# Mutations in a minibinder against a bacterial GYD family protein

The target is a bacterial GYD family protein.

Target sequence: MAVYFITETNTREAMLTVKEAPARSGGVPDLARKHGLEILEWFFTTGEFDFIMKVESPDEESVAVFAMALRRSGNVTVSVLKAYEPSAWAELVGRL

Starting minibinder: SVVTITVRKTMATIEYGGLRIYLNYMRSSNSVWVSVFRVDPDDPDDEELLFSVDALRSDLEEAIEELDEDVRRFILEAADMLEARNQ

The predicted pose of the binder on its target:
């Protein structure tokens, strides 16, 4: 399991229209679960994005598919960041 | 009926009476997202959403008031487990 941060920014369209929730899948936590992710924390934010969640995922592919599913709603733009603990990051730097 | 409650870091799953109930606990807001699904007995991967709410832990009892008494009890038990695990 690895940690990722996923950011969302509402599209202009989402800000102007009534939000329609998928009846079969439930909300974002249910979608994350279906792709094998566990949401650890989330926050609404100011600045370049509107929402950030910290997730655990078994692999990069699961996160990528989850992000695709979020984007298909048309309500948000989505970015994915793989997170590294400081010691893990230092090891990557040491490869330079 | 048999009840199964499985607790992870921030999520719990309850299986009871043909229902599958997911709780997602958010420590930063002390809130719980609850989803209640009916499970197809012929296809356990086929879930139909019956009820969903996102509520502060302090408001949870009121937020799930419309659900059956046994279901409410199990949700509150699972929420307590998640809250304790995430303190």
């Amino acid at each position: 399991m690895a940690v990722y941060f996923i950011t969302e920014t509402n599209t202009r369209e989402a800000m102007l229209t009534v939000k329609e929730a998928p009846a079969r899948s439930g909300g974002v936590p249910d979608l994350a679960r279906k792709h094998g992710l566990e949401i650890l924390e989330w926050f609404f934010t100011t600045g370049e994005f509107d929402f950030i969640m910290k997730v655990e995922s078994p692999d990069e592919e699961s996160v990528a598919v989850f992000a695709m599913a979020l984007r298909r709603s048309g309500n948000v733009t989505v970015s994915v960041l793989k997170a590294y603990e400081p010691s893990a990051w230092a090891e990557l730097v040491g490869r330079l | 009926s048999v009840v199964t409650i499985t607790v992870r870091k921030t999520m719990a799953t309850i299986e009871y009476g043909g229902l599958r109930i997911y709780l997602n606990y958010m420590r930063s807001s002390n809130s719980v997202w609850v989803s209640v699904f009916r499970v197809d007995p012929d296809d356990p991967d086929d879930e139909e959403l019956l009820f969903s709410v996102d509520a502060l832990r302090s408001d949870l009892e009121e937020a799930i008031e419309e659900l059956d008494e046994d279901v409410r009890r199990f949700i509150l038990e699972a929420a307590d487990m998640l809250e304790a695990r995430n303190q």

All structures and effects on binding described here are a model's predictions, not measurements.

## Step 1: R8K/S35T/D54E

In the starting binder, Arg8 forms a salt bridge with the target's Glu38 from a loop, Ser35 on strand 4 hydrogen-bonds to the target's Asp30, and Asp54 on strand 5 grazes the target's Trp42. Together the three mutations are predicted to impair binding. The model cannot place this variant reliably, so there are no new contacts to explain why. The starting design remains the incumbent, the best so far.

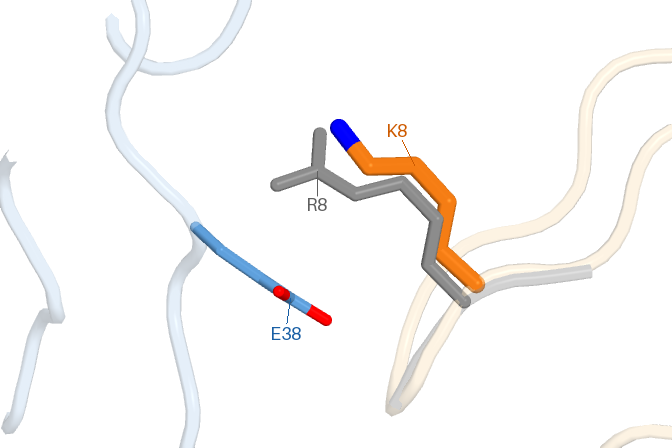
R8K beside the target's Glu38, with the old side chain gray, the new one orange and target residues blue. Each close-up shows one of several predicted models, with close polar atoms joined by dashes; the description keeps to bonds found in a majority of the models.

## Step 2: N24Q/E48T

Binder Asn24, on strand 3, rests against the target's Pro29, while Glu48 on strand 5 has no lasting contact with the target. Predicted affinity is higher, and both mutations are carried forward.

Gln24 still meets Pro29 and adds a hydrogen bond to the backbone of target Ile39, plausibly because its extra methylene brings the amide within reach. Binder Met11 also settles against target Glu38. Thr48 stays out of contact, which makes Gln24 the likelier cause, though the two are not tested apart.

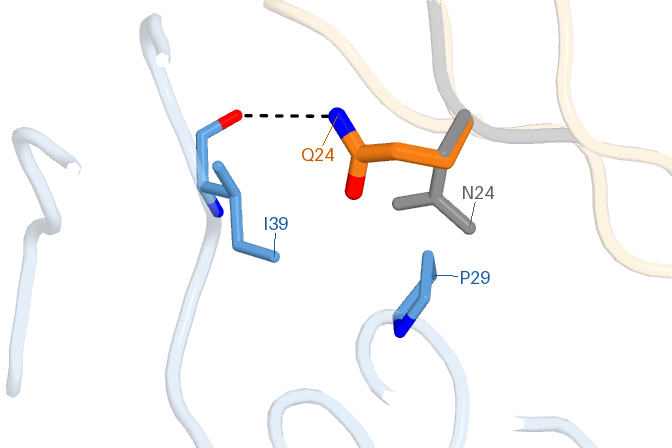
N24Q with the target's Pro29 and Ile39.

## Step 3: Q24E/L49K

This step puts an acid in place of binder Gln24, which touches target Pro29 and bonds to the Ile39 backbone, and a lysine in place of Leu49, which has no stable target contact. The variant is predicted to bind far worse and is dropped. Its position on the target is too uncertain to interpret. A glutamate carboxylate cannot donate a hydrogen bond as an amide can, which may matter, but L49K could also contribute.

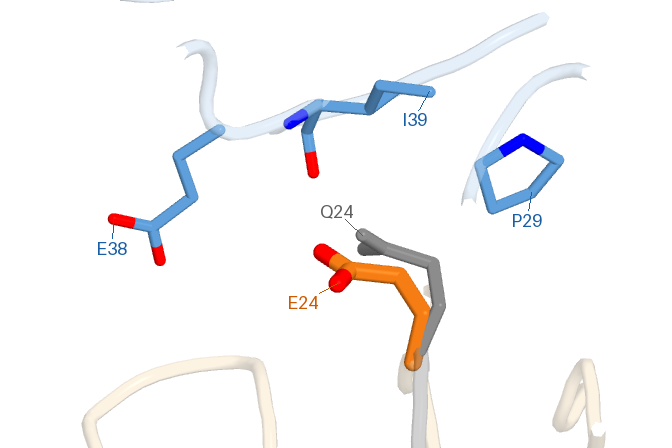
Q24E with the target's Pro29, Glu38 and Ile39.

## Step 4: Y22F

Tyr22, on the binder's strand 3, lies against the target's Arg33 and hydrogen-bonds to it. Removing its hydroxyl is predicted to improve binding, and Phe22 joins the incumbent.

The ring now covers Pro29 and Asp30 as well as Arg33 on the target helix. Binder Trp33 gains a hydrogen bond to Asp30, and binder Arg20 ends up near the like-charged Arg33. The inference is that broad nonpolar contact with this helix is worth more than the hydroxyl's bond.

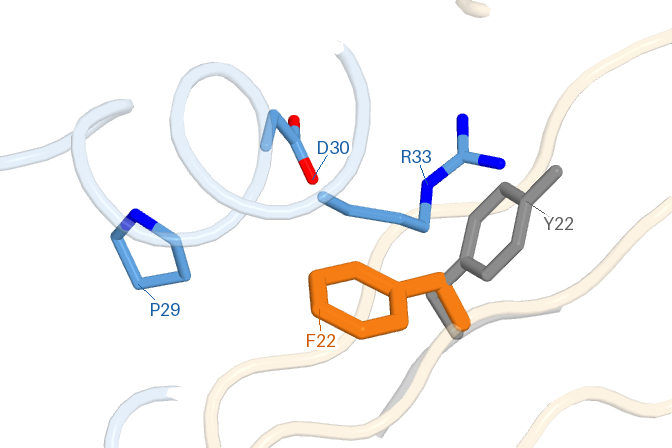
Y22F with the target's Pro29, Asp30 and Arg33.

## Step 5: T10L

From a binder loop, Thr10 hydrogen-bonds to target Glu38 through both backbone and side chain, bonds to the Ile39 backbone, and leans on Leu40. With leucine here, predicted affinity is far lower, so threonine stays.

Leu10 keeps only the Leu40 contact. Elsewhere, binder Lys9 leaves Leu40, binder Trp33 leaves target Gly26, and binder Leu49 meets target Ala23, Arg24 and Gly26, suggesting that the binder shifts. The small hydroxyl-bearing residue probably anchors the loop to the target strand in a way that a larger hydrocarbon cannot.

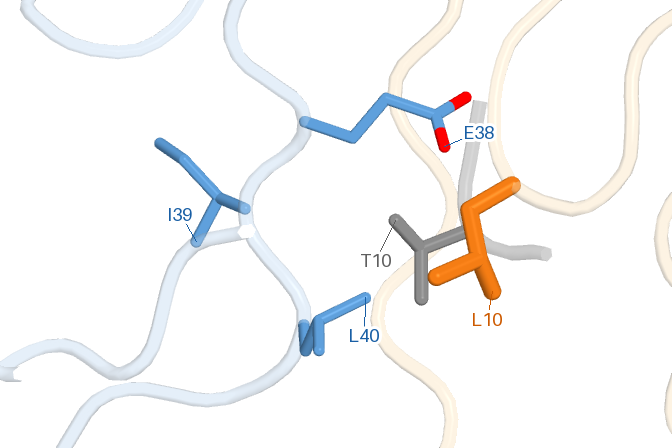
T10L with the target's Glu38, Ile39 and Leu40.

## Step 6: F22M/F37E/E47D

All three binder residues face the target helix: Phe22 covers Pro29, Asp30 and Arg33, Phe37 on strand 4 lies on Asp30, and Glu47 on strand 5 pairs with Arg33. The combination is predicted to impair binding severely and is set aside.

Met22 preserves the phenylalanine's contacts, but Glu37 puts negative charge beside Asp30, and the shorter Asp47 no longer holds Arg33. Binder Trp33 and Ser35 also lose their hydrogen bonds to Asp30. Repulsion and the missing salt bridge are both plausible causes.

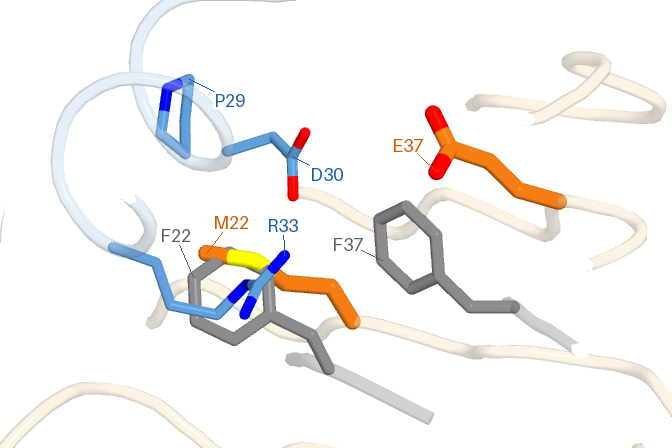
F22M and F37E with the target's Pro29, Asp30 and Arg33.

## Step 7: T13I/W33Y/S52K

Binder Trp33, on strand 4, sits over target Gly26, Gly27 and Pro29 and hydrogen-bonds to Asp30. Neither Thr13 on strand 2 nor Ser52 on strand 5 touches the target consistently. This variant is predicted to bind better and becomes the incumbent.

Ile13 reaches the target's Arg33, whose long aliphatic stem suits a nonpolar neighbor. Binder Tyr33 lies against Gly26, Pro29 and Asp30, keeps a hydrogen bond to Asp30 and adds one to the Gly26 backbone, which glycine leaves accessible. Lys52 only brushes the two glycines. Ile13 and Tyr33 both offer explanations, but the gain belongs to the set.

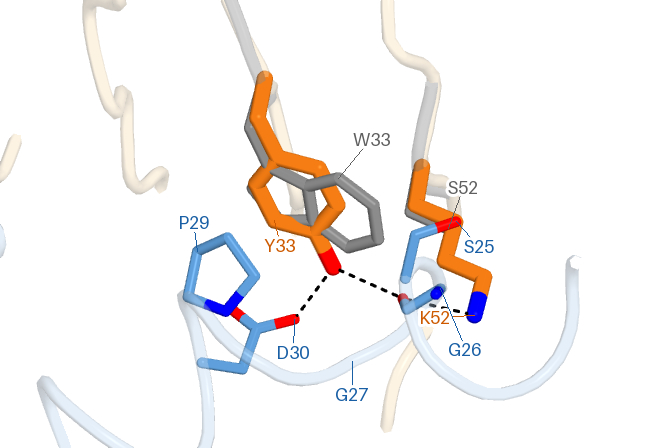
W33Y and S52K with the target's Ser25, Gly26, Gly27, Pro29 and Asp30.

## Step 8: S28M/E47Y

Ser28, in a binder loop, touches the target's Phe43, and binder Glu47 now forms salt bridges with both Arg33 and Lys34 of the target. Predicted affinity falls sharply, and neither mutation is kept.

Met28 still touches Phe43, whereas Tyr47 only skims the two basic residues. Binder Lys9 and Met26 also lose contact with target Leu40 and Ile39, respectively. The lost charge pairing is the most evident explanation, although S28M may share the blame.

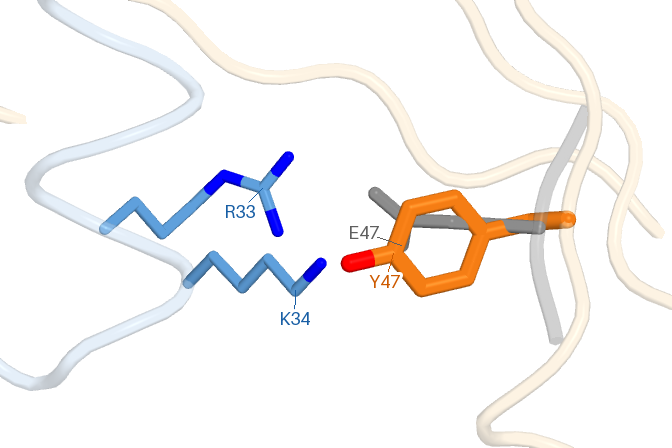
E47Y with the target's Arg33 and Lys34.

## Step 9: R8N/F22Y

In the incumbent, Arg8 makes only glancing contact with target Glu38, while Phe22 spans target Pro29, Asp30 and Arg33. The double mutant is predicted to bind much worse and is discarded.

Asn8 is as marginal a contact as the arginine. Tyr22 regains its hydrogen bond to Arg33 but gives up Pro29 and Asp30. Binder Met11 takes over from Ile13 against Arg33, and binder Tyr33 loses its packing on target Gly26. This fits step 4, with the hydroxyl apparently disturbing the fit along the helix.

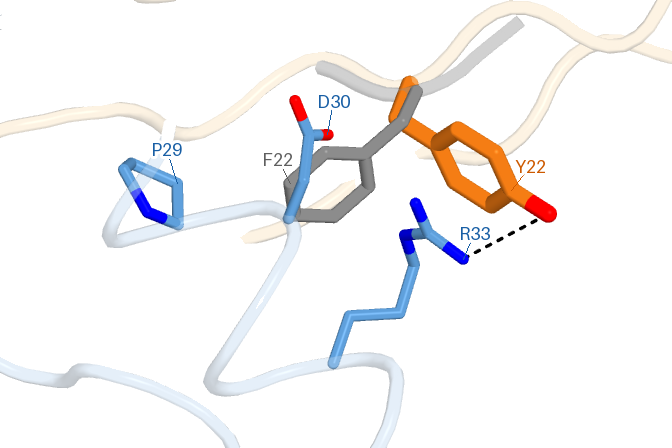
F22Y with the target's Pro29, Asp30 and Arg33.

## Step 10: K9R/Q24E

Lys9, in the binder loop, makes a backbone hydrogen bond to target Glu38, lies on Leu40 and Glu56, and forms a salt bridge with the latter. Binder Gln24 contacts target Pro29 and the Ile39 backbone. The pair is predicted to impair binding greatly, and the incumbent stands.

Arg9 retains the backbone bond and salt bridge but not the packing. Glu24 stays on Pro29 and loses the Ile39 bond, as expected if that bond needs a donor. Either loss could contribute.

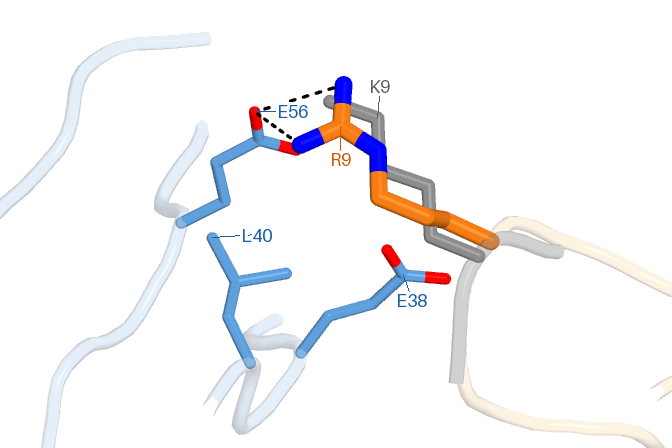
K9R with the target's Glu38, Leu40 and Glu56.

## Step 11: E47Q

Binder Glu47, paired with target Arg33 and Lys34, is exchanged for an amide of nearly the same size. Predicted affinity is far lower, and the glutamate is retained.

Gln47 loses the salt bridges and scarcely reaches Arg33. Because nothing else is mutated, this is strong evidence that the negative charge matters. The aspartate in step 6 suggests that reach matters too.

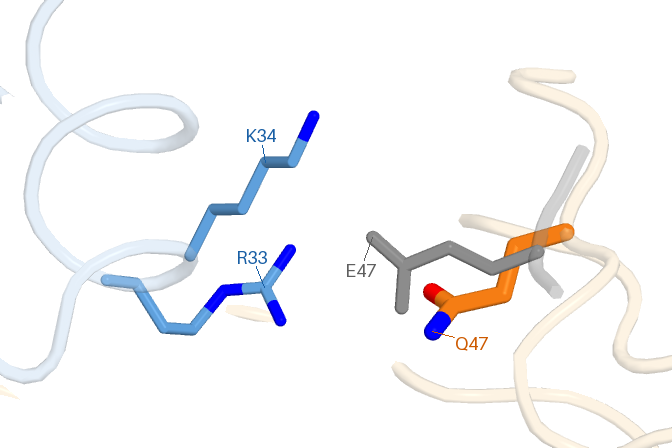
E47Q with the target's Arg33 and Lys34.

## Step 12: F22Y

Here the hydroxyl alone is added to binder Phe22, the ring covering target Pro29, Asp30 and Arg33. It is predicted to impair binding, so phenylalanine stays.

Tyr22 again contacts only Arg33, hydrogen-bonding to it, while binder Ile13 loses Arg33 and binder Glu47 no longer lies against target Lys34. The penalty is smaller than in step 9, implying that R8N adds to the loss there, though its contacts do not show how.

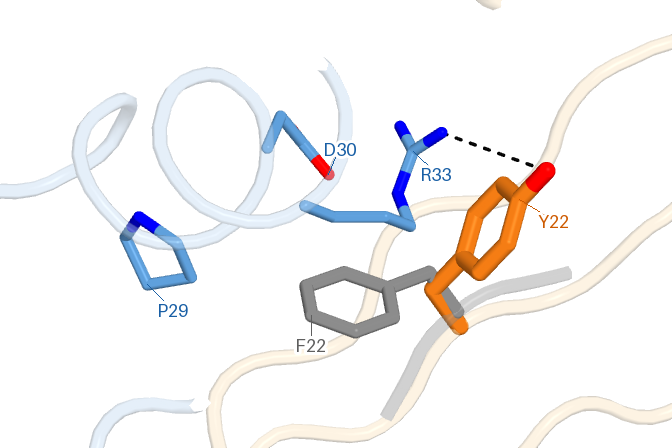
F22Y with the target's Pro29, Asp30 and Arg33.

## Step 13: R8Y/M11L/Q24E

Binder Arg8 grazes target Glu38, Met11 on strand 2 rests on that same residue, and Gln24 meets target Pro29 and Ile39. The triple mutant is predicted to bind far worse and is not kept. No dependable binding arrangement emerges to explain this. Q24E has now accompanied a large predicted loss in steps 3, 10 and 13, which makes it suspect, though it is never tested alone.

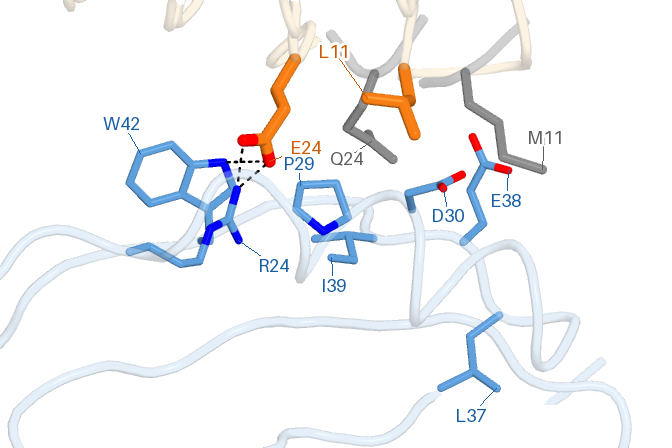
Q24E and M11L with the target's Arg24, Pro29, Asp30, Leu37, Glu38, Ile39 and Trp42.

## Step 14: K9N/S35Y

Binder Lys9 engages target Glu38, Leu40 and Glu56, and binder Ser35 hydrogen-bonds to target Asp30. Predicted affinity is about the same, so the incumbent is unchanged.

Asn9 gives up Leu40 and the Glu56 salt bridge, but keeps the backbone bond to Glu38 and adds a side-chain bond to it. Tyr35 bonds to the target's Gly26 backbone and covers Pro29 and Asp30. Binder Tyr33 loses its bond to Asp30 while gaining target Trp42, and binder Met11 replaces Ile13 at target Arg33. Gains and losses appear to cancel.

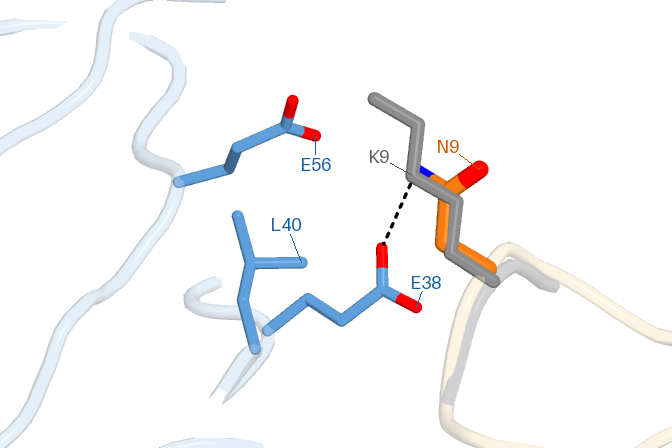
K9N with the target's Glu38, Leu40 and Glu56.

## Step 15: R20M

Arg20, on the binder's strand 3, sits near the target's Arg33, bringing positive charges together. Methionine is predicted to leave binding essentially unchanged and is not adopted.

Met20 removes the like-charge pairing and lies against Arg33, while binder Glu47 loses its packing on target Lys34. The repulsion may be mild to begin with, or that loss may offset its relief.

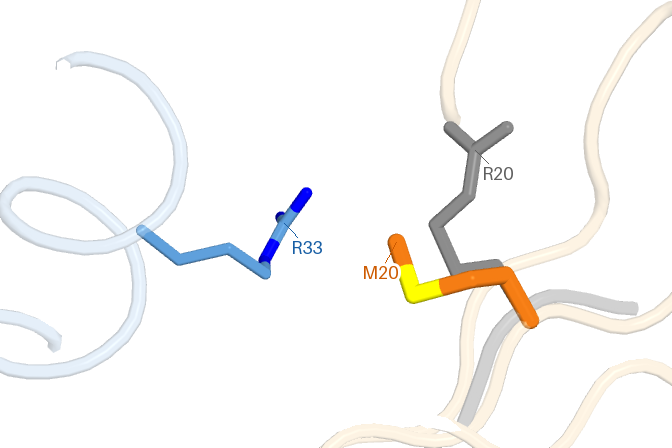
R20M with the target's Arg33.

## Step 16: F22L

Binder Phe22, over target Pro29, Asp30 and Arg33, becomes an aliphatic leucine. The variant is predicted to bind about as well, and the incumbent keeps its place.

Leu22 covers the same residues, with some reshuffling of contacts elsewhere. The position therefore seems to need nonpolar bulk more than an aromatic ring.

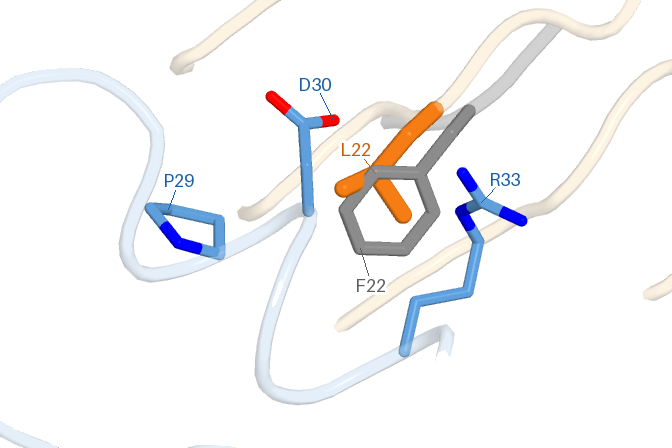
F22L with the target's Pro29, Asp30 and Arg33.

## The final design and what the target favors

The best design is the incumbent from step 7, carrying T13I/Y22F/N24Q/W33Y/E48T/S52K. Its interface is modelled with confidence, and it is predicted to bind far better than the start.

Final sequence: SVVTITVRKTMAIIEYGGLRIFLQYMRSSNSVYVSVFRVDPDDPDDETLLFKVDALRSDLEEAIEELDEDVRRFILEAADMLEARNQ

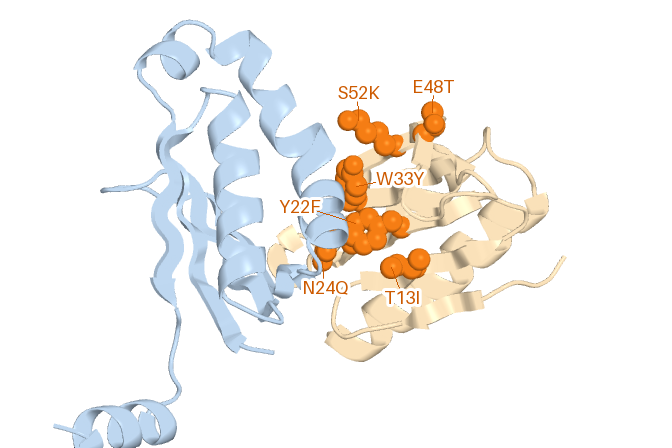
The final complex, with the target pale blue, the binder pale orange and side chains that differ from the start as orange spheres.

Along the target's helix, the predictions favor nonpolar cover beside well-placed polar groups. The clearest preferences are glutamate at binder position 47, facing target Arg33 and Lys34, and phenylalanine or leucine at position 22, over Pro29, Asp30 and Arg33. Binder Ile13, Tyr33 and Phe37 extend that cover, and Tyr33 and Ser35 hydrogen-bond to Asp30, though none is tested alone.

Along the target's strand, they favor hydrogen bonding to Glu38 and the Ile39 backbone, supplied by binder Thr10 and supported by the amide of Gln24. Binder Met26 and Ser28 add contact with target Ile39, Trp42 and Phe43. Binder position 20 tolerates methionine, and the salt bridge from Lys9 appears replaceable, at least alongside S35Y.

The predictions argue against leucine at binder position 10, tyrosine at 22 and loss of the charge at 47. On evidence from combined mutations only, they also disfavor an acid at 24, where a hydrogen-bond donor seems useful, or at 37, next to the target's Asp30.